# Substitutions in a nanobody against PTS sugar transporter subunit IIB

The target, PTS sugar transporter subunit IIB from Actinomycetota (possibly one domain of the protein): MKIIAVCGMGIGTSVLLKMNAEKVLETLGVSAEVQAADISKAKVDGPSADIILTTPELVYQLEKMPGKIVAIDHVFDLVEIREKLSAALS

The starting nanobody, 122 residues long: QVQLAESGGGLVQAGGSLRLSCAASGRISSFFAMGWFRQAPGKERDFVAGIIPRYDIIYYADSVKGRFTITRDNYKNTLYLQMDSLKPEDTAVYYCKGVTIDYEEGSAEEVWGQGTLVTVSS

In silico complex, binder last:
Amino acid sequence: MKIIAVCGMGIGTSVLLKMNAEKVLETLGVSAEVQAADISKAKVDGPSADIILTTPELVYQLEKMPGKIVAIDHVFDLVEIREKLSAALS
Amino acid sequence: QVQLAESGGGLVQAGGSLRLSCAASGRISSFFAMGWFRQAPGKERDFVAGIIPRYDIIYYADSVKGRFTITRDNYKNTLYLQMDSLKPEDTAVYYCKGVTIDYEEGSAEEVWGQGTLVTVSS
């Protein structure tokens, strides 16, 4: 399973989102590769991803991707990330 | 690595105010992101407030929005949480976190303080 983490506020925020997603996946017992990306790389690599984990302002740029688009309002909030990733994985 | 230590917790009546401090052992600007989290007895650690200073980004949990204010003072190397209009539900151990980014590895590391207890009585 491949997940792309992409936040519109710079690559550092995508890396933060990646770290928090990895923590959540560990607690869910899910094996997945999480890649942090900027929007340009996400558009190139997105067709190969099962989930695109992003922020609301980027959703419409990514909505044509074949995988699931998961929008995270608060990148610091592990509870939100767990709830939304669990729903996408079910 | 830079260490974090919280202070300013205590007992306060509902409706009151308290200011938490998180002192860094080095340059606080070395953190890409910082935040406050809290843990009530028997509950998991919850997000309270976060800041990403490079982009002027501040997040608040919905439960504290409008009542709490996060600030960072680079000269004093201290992160603050101003807590106003306190409620009994705000009772918890409050933790400070700092995040550094390793751009070469595409990874992040966390530093946590030891926590400070806030008790809000009715």

Residues are numbered sequentially along each chain, not by an antibody scheme. The site had two main parts. One ran from a target loop at Met9 into a helical stretch bearing Ile11, Gly12, Thr13, Val15, Leu16, Lys18, Met19 and Lys23, and was covered largely by CDR3. The other was the target loop from Asp73 to Asp77, with Arg82 in a helix beyond it, and was met chiefly by CDR2 and the framework.

No affinity was measured here: every structure and outcome is a prediction. Each mutant was made from the working design, the best so far, and compared with it.

## CDR1 and CDR3 along the target helix

F32I, in CDR1, was predicted to be harmful. The nanobody's Phe32 had rested against target Gly12 and Thr13, whereas isoleucine reached only Gly12. Nearby, CDR contacts with Thr13 and Ile11 were lost and others with Met9 and Gly12 appeared. A branched side chain may cover this start of the helix less well than a flat ring. Phe32 stayed.

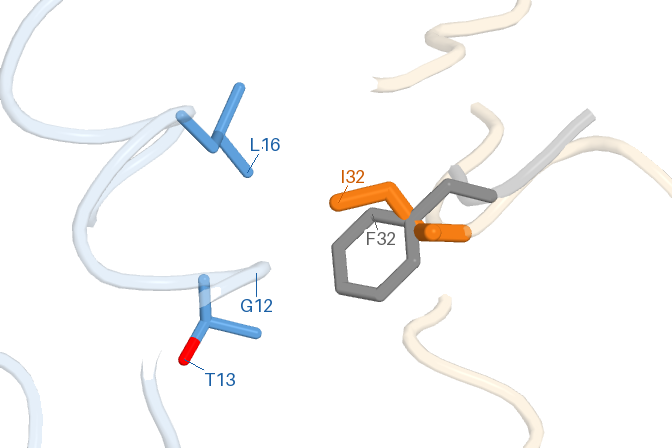
F32I beside target Gly12, Thr13 and Leu16, with the old side chain in gray, the new one in orange and target residues in blue. Dashes in these pictures mark polar contacts in a single prediction; a bond that most other predictions lack is treated as absent in the text.

Together, the CDR3 substitutions Y103H and A108I were predicted to destabilize the complex severely. Tyr103 had lain against target Ile11, and Ala108 against Met19. The mutant could not be placed reliably on the target, so its contacts were unknown. A smaller, more polar ring at 103 or crowding at 108 could have been responsible. Both substitutions were dropped.

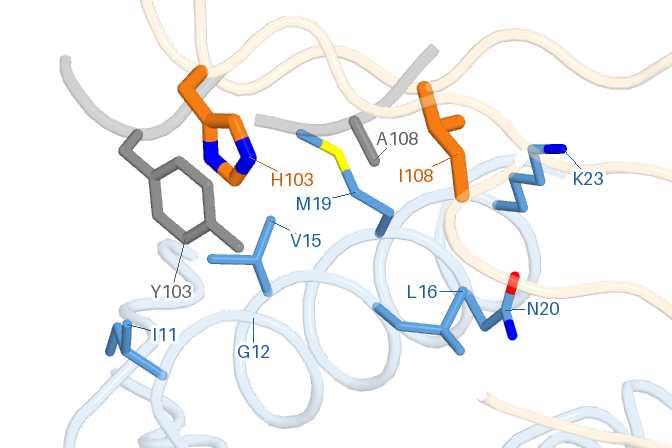
Y103H and A108I, with target residues including Ile11, Val15 and Met19.

S107T, also in CDR3, came out as harmless in the prediction, with no clear gain. Serine had only grazed target Val15, and threonine, one methyl group larger, grazed Val15 and Lys18. Neither was much engaged, and the working design kept its serine.

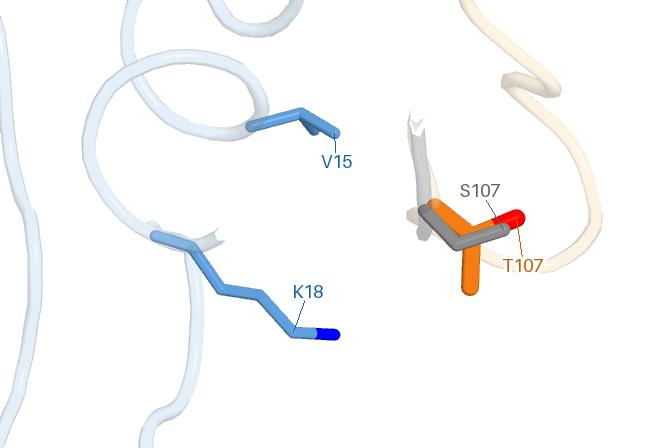
S107T near target Val15 and Lys18.

Pairing F32L in CDR1 with Y59F in CDR2 was predicted to be very harmful. Leu32 still touched target Gly12 and Thr13. Phe59 kept the tyrosine's contacts with target His74, Val75 and Phe76 and added Met9. These contacts did not explain the decline, and the loss of the ring at 32 could not be separated from the loss of the hydroxyl at 59. Neither was kept.

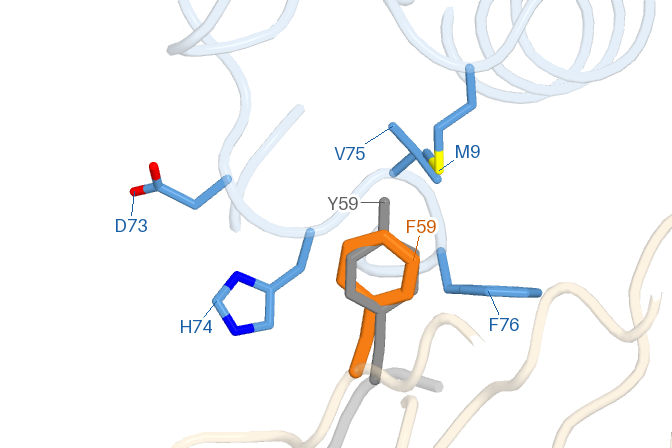
Y59F among target Met9, His74, Val75 and Phe76.

G106L, in CDR3, was predicted to stabilize the complex. Gly106 had offered only a backbone hydrogen bond to target Lys18. Leucine preserved that bond and laid its side chain against target Ile11 and Val15, probably burying hydrophobic surface that glycine could not cover. This mutant became the working design.

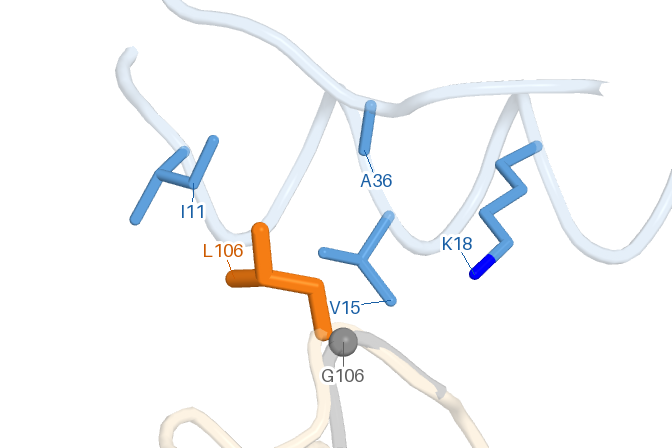
G106L with target Ile11, Val15, Lys18 and Ala36.

For F32H, the prediction was a harmless exchange that left stability about the same. Histidine kept the phenylalanine's contacts with target Gly12 and Thr13 and added hydrogen bonds to both the side chain and backbone of Thr13. The nanobody's Tyr55, meanwhile, lost touch with Thr13. A polar ring seemed to suit this spot, although its new bonds may only have repaid the cost of shedding water. It was not adopted at this point.

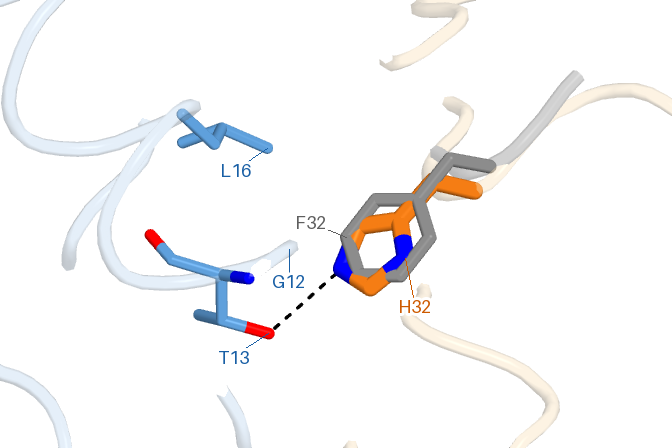
F32H beside target Gly12, Thr13 and Leu16.

V99T, in CDR3, was predicted to neither stabilize nor destabilize the complex appreciably. Valine had touched target Leu16 and Met19, while threonine, similar in shape but polar, held only Met19. Framework Phe47 also parted from target Asp77. Neither lost contact appeared essential, but with nothing gained, Val99 remained.

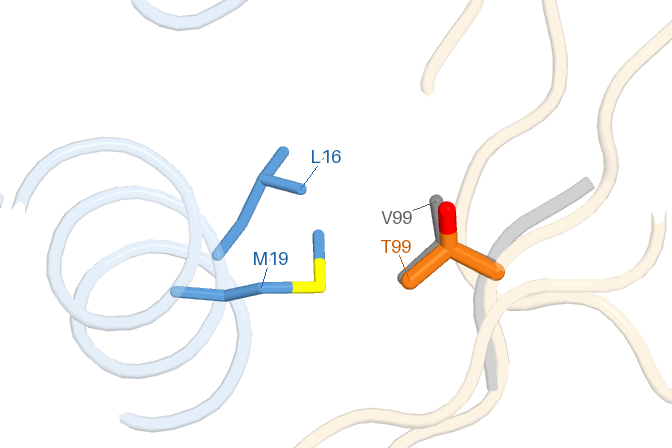
V99T next to target Leu16 and Met19.

## Around target Met9 and Thr13

A mutant carrying Y55M in CDR2 and A108I in CDR3 was predicted to be strongly destabilizing. Tyr55 had touched target Met9 and Thr13 and hydrogen-bonded to the Met9 backbone, while Ala108 had sat against Met19. No trustworthy binding arrangement emerged for the mutant. Both mutants containing A108I had now ended this way, suggesting little room beside Met19, though the substitution was never tested alone. The pair was discarded.

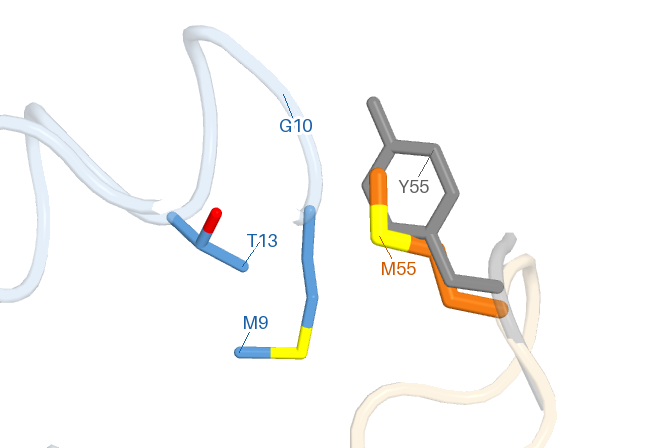
Y55M near target Met9, Gly10 and Thr13.

The CDR2 substitution I57R was predicted to be helpful. Arginine lay against target Met9 as isoleucine had, and the nanobody's Tyr55 lost its contact with Thr13. No new salt bridge or hydrogen bond accounted for the gain. Arginine's long aliphatic stem may have served the methionine while its charged tip stayed in water. Arg57 joined Leu106 in the working design.

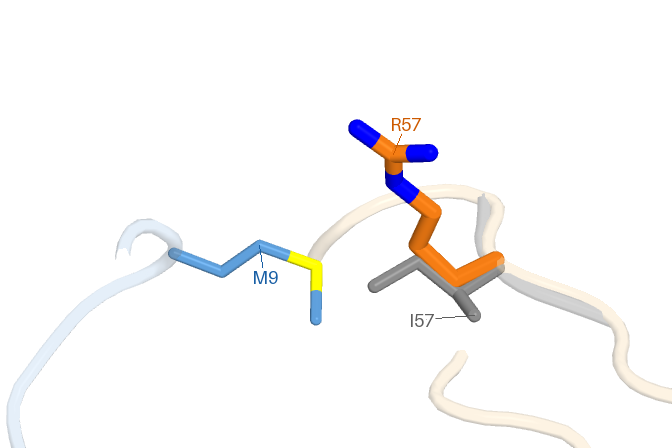
I57R against target Met9.

F32H and S107T, now combined, were predicted to stabilize the complex. His32 again retained the contacts with target Gly12 and Thr13 and added two hydrogen bonds to Thr13. Thr107 brushed Val15 and Lys18, where serine had brushed only Val15. Elsewhere, the nanobody's Phe37 met target Phe76 and its Ile52 met Met9. Each substitution had been neutral alone in an earlier working design, so the gain could have come from their combination or from the changed background. Both were carried forward.

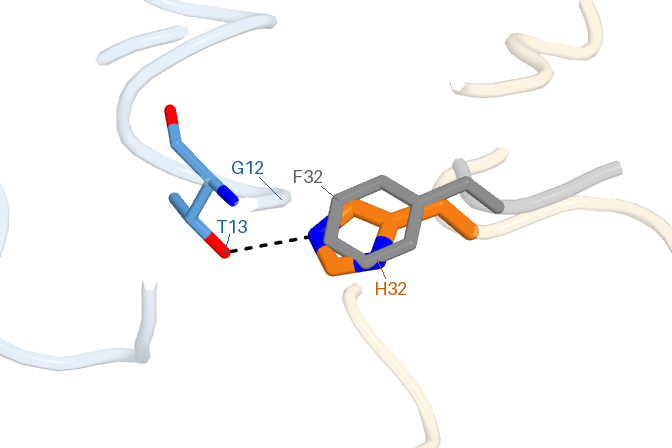
F32H, one of the two substitutions, beside target Gly12 and Thr13.

## The Phe76 loop and the far end of CDR3

G50K, in CDR2, was predicted to do a great deal of harm. Gly50 had made only glancing contact with target Phe76. Lysine pressed against that ring, but the nanobody's Phe37, Phe47 and Tyr59 lost their contacts with Phe76, Asp77 and Val75, respectively. A long, charged side chain probably wedged apart surfaces that had fitted closely. Glycine was retained.

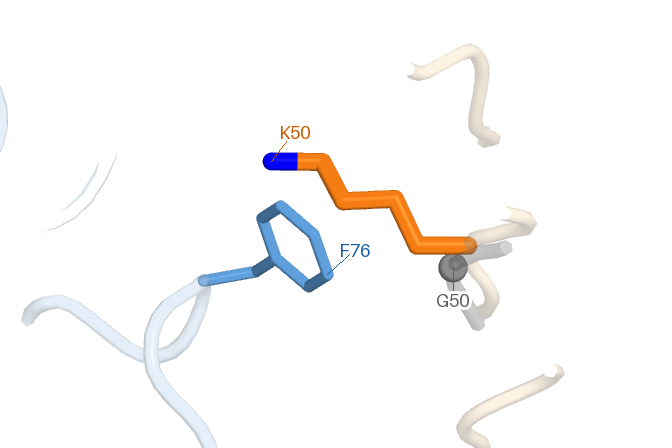
G50K against target Phe76.

The CDR3 pair E105R and E109S was predicted to be harmless, though no help either. Neither position touched the target consistently before or after. Removing two negative charges and adding a positive one presumably mattered little away from the contact surface, and the working design was unchanged.

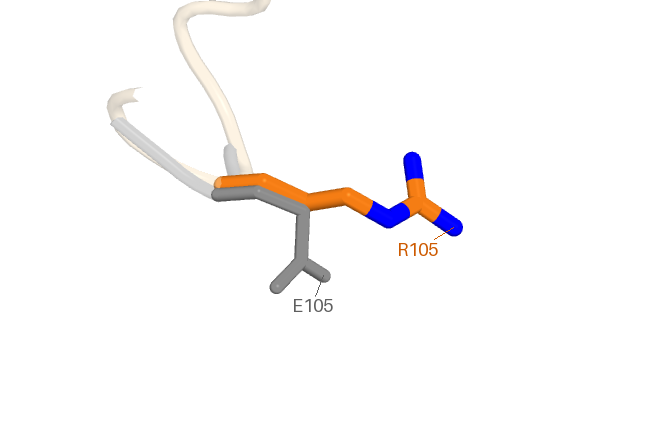
E105R, with no target residue close enough to be drawn.

On its own, E109S left predicted stability essentially where it was. Serine, like the glutamate it replaced, found no lasting partner on the target. Glu109 stayed.

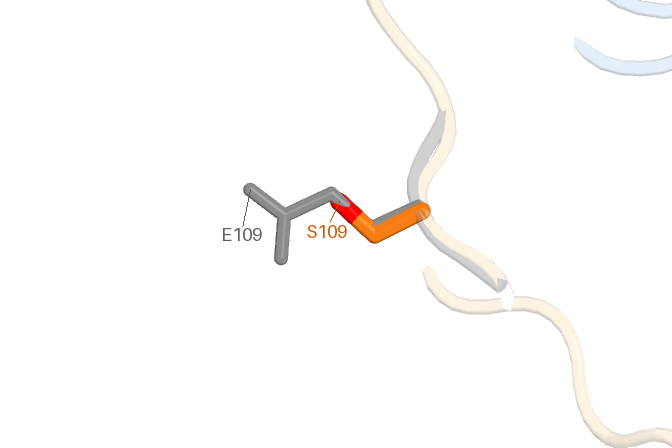
E109S, with no target residue within drawing range.

G50Y in CDR2 with Y103M in CDR3 was predicted to destabilize the complex. Where glycine had skimmed target Phe76, Tyr50 contacted His74, Val75 and Phe76 and hydrogen-bonded to His74 and the Val75 backbone. The nanobody's Lys97 and Val99 also reached Phe76. However, its Ile52 lost Phe76, and its Tyr59 lost both Val75 and Phe76. Met103 kept the tyrosine's contact with target Ile11 but not with Gly12. Tyr50 seemed to gain contacts by displacing its neighbours, although Y103M may have shared the blame. Neither was adopted.

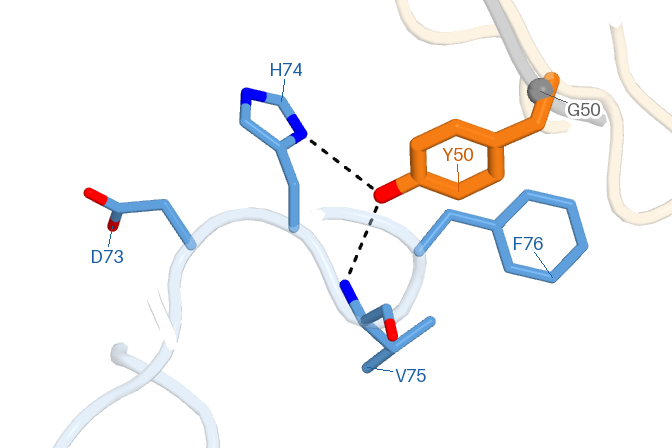
G50Y with target Asp73, His74, Val75 and Phe76.

A large destabilization was predicted for E110L in CDR3. Glu110 had touched target Met19 and formed a salt bridge with Lys23, and leucine kept only the Met19 contact. The framework salt bridge from Glu44 to target Arg82 also disappeared, as did the contact of Phe37 with target Phe76. Besides pairing with Lys23, the glutamate may have eased repulsion between that lysine and the nanobody's nearby Lys97. Glu110 was kept.

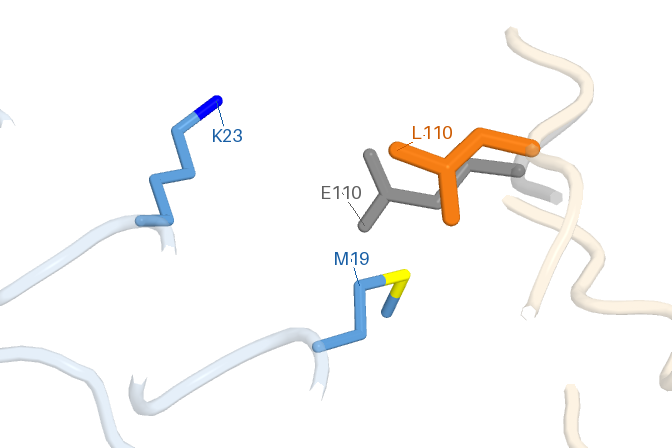
E110L near target Met19 and Lys23.

E105R alone was harmless by prediction and brought no benefit. Neither glutamate nor arginine engaged the target steadily. The nanobody's Phe37 lost touch with target Phe76 here too, suggesting that this contact was not decisive by itself. The substitution was left out.

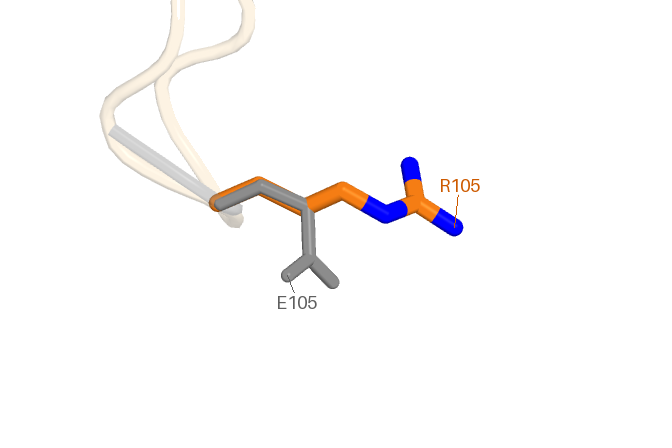
E105R, shown without target residues because none lay close enough.

G50H was predicted to be severely harmful. Histidine sat more firmly against target Phe76 than glycine had, but the nanobody's His32, Ile52 and Tyr59 lost close contact with Thr13, Met9 and Val75, respectively. Framework Asp46 also came near the like-charged target Asp77. All three larger residues tried at position 50 had cost Tyr59 its contact with Val75, which pointed to a lack of space. Gly50 remained.

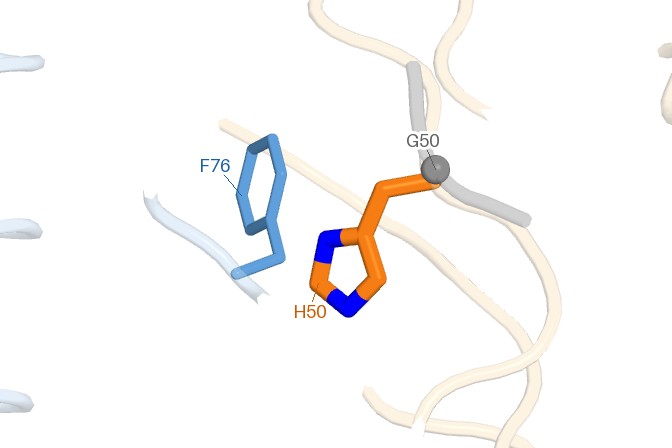
G50H against target Phe76.

## The whole interface

The best design carried F32H, I57R, G106L and S107T. It was predicted to form a much more stable complex than the starting nanobody, and its interface was modelled with confidence.

Its sequence: QVQLAESGGGLVQAGGSLRLSCAASGRISSFHAMGWFRQAPGKERDFVAGIIPRYDRIYYADSVKGRFTITRDNYKNTLYLQMDSLKPEDTAVYYCKGVTIDYEELTAEEVWGQGTLVTVSS

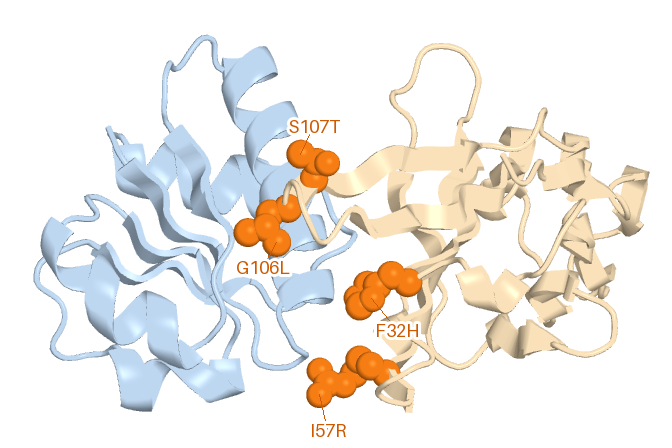
The final complex, with the target in pale blue, the nanobody in pale orange and side chains that differ from the start as orange spheres.

Along the target helix, the predictions favor hydrophobic cover from CDR3. Leu106 on Ile11 and Val15, with its backbone bond to Lys18 intact, was the clearest case, alongside Val99, Ile101 and Tyr103. They favor a flat ring at nanobody position 32 over target Gly12 and Thr13, with histidine adding hydrogen bonds. At target Met9, they favor arginine over isoleucine at position 57, beside the retained Ile52 and Tyr55.

Around the target's Phe76 loop, the predictions favor leaving glycine at position 50, so that the nanobody's Phe47, Ile52 and Tyr59 can sit close. They also favor an acidic residue at 110 opposite target Lys23, while the Glu44 salt bridge to target Arg82 was present in both the starting and final designs.

The changes to avoid are bulk at position 50, loss of the charge at 110, an aliphatic replacement for the ring at 32 and, less certainly, a larger residue at 108. The substitutions tried at 105 and 109, away from the target, made little predicted difference.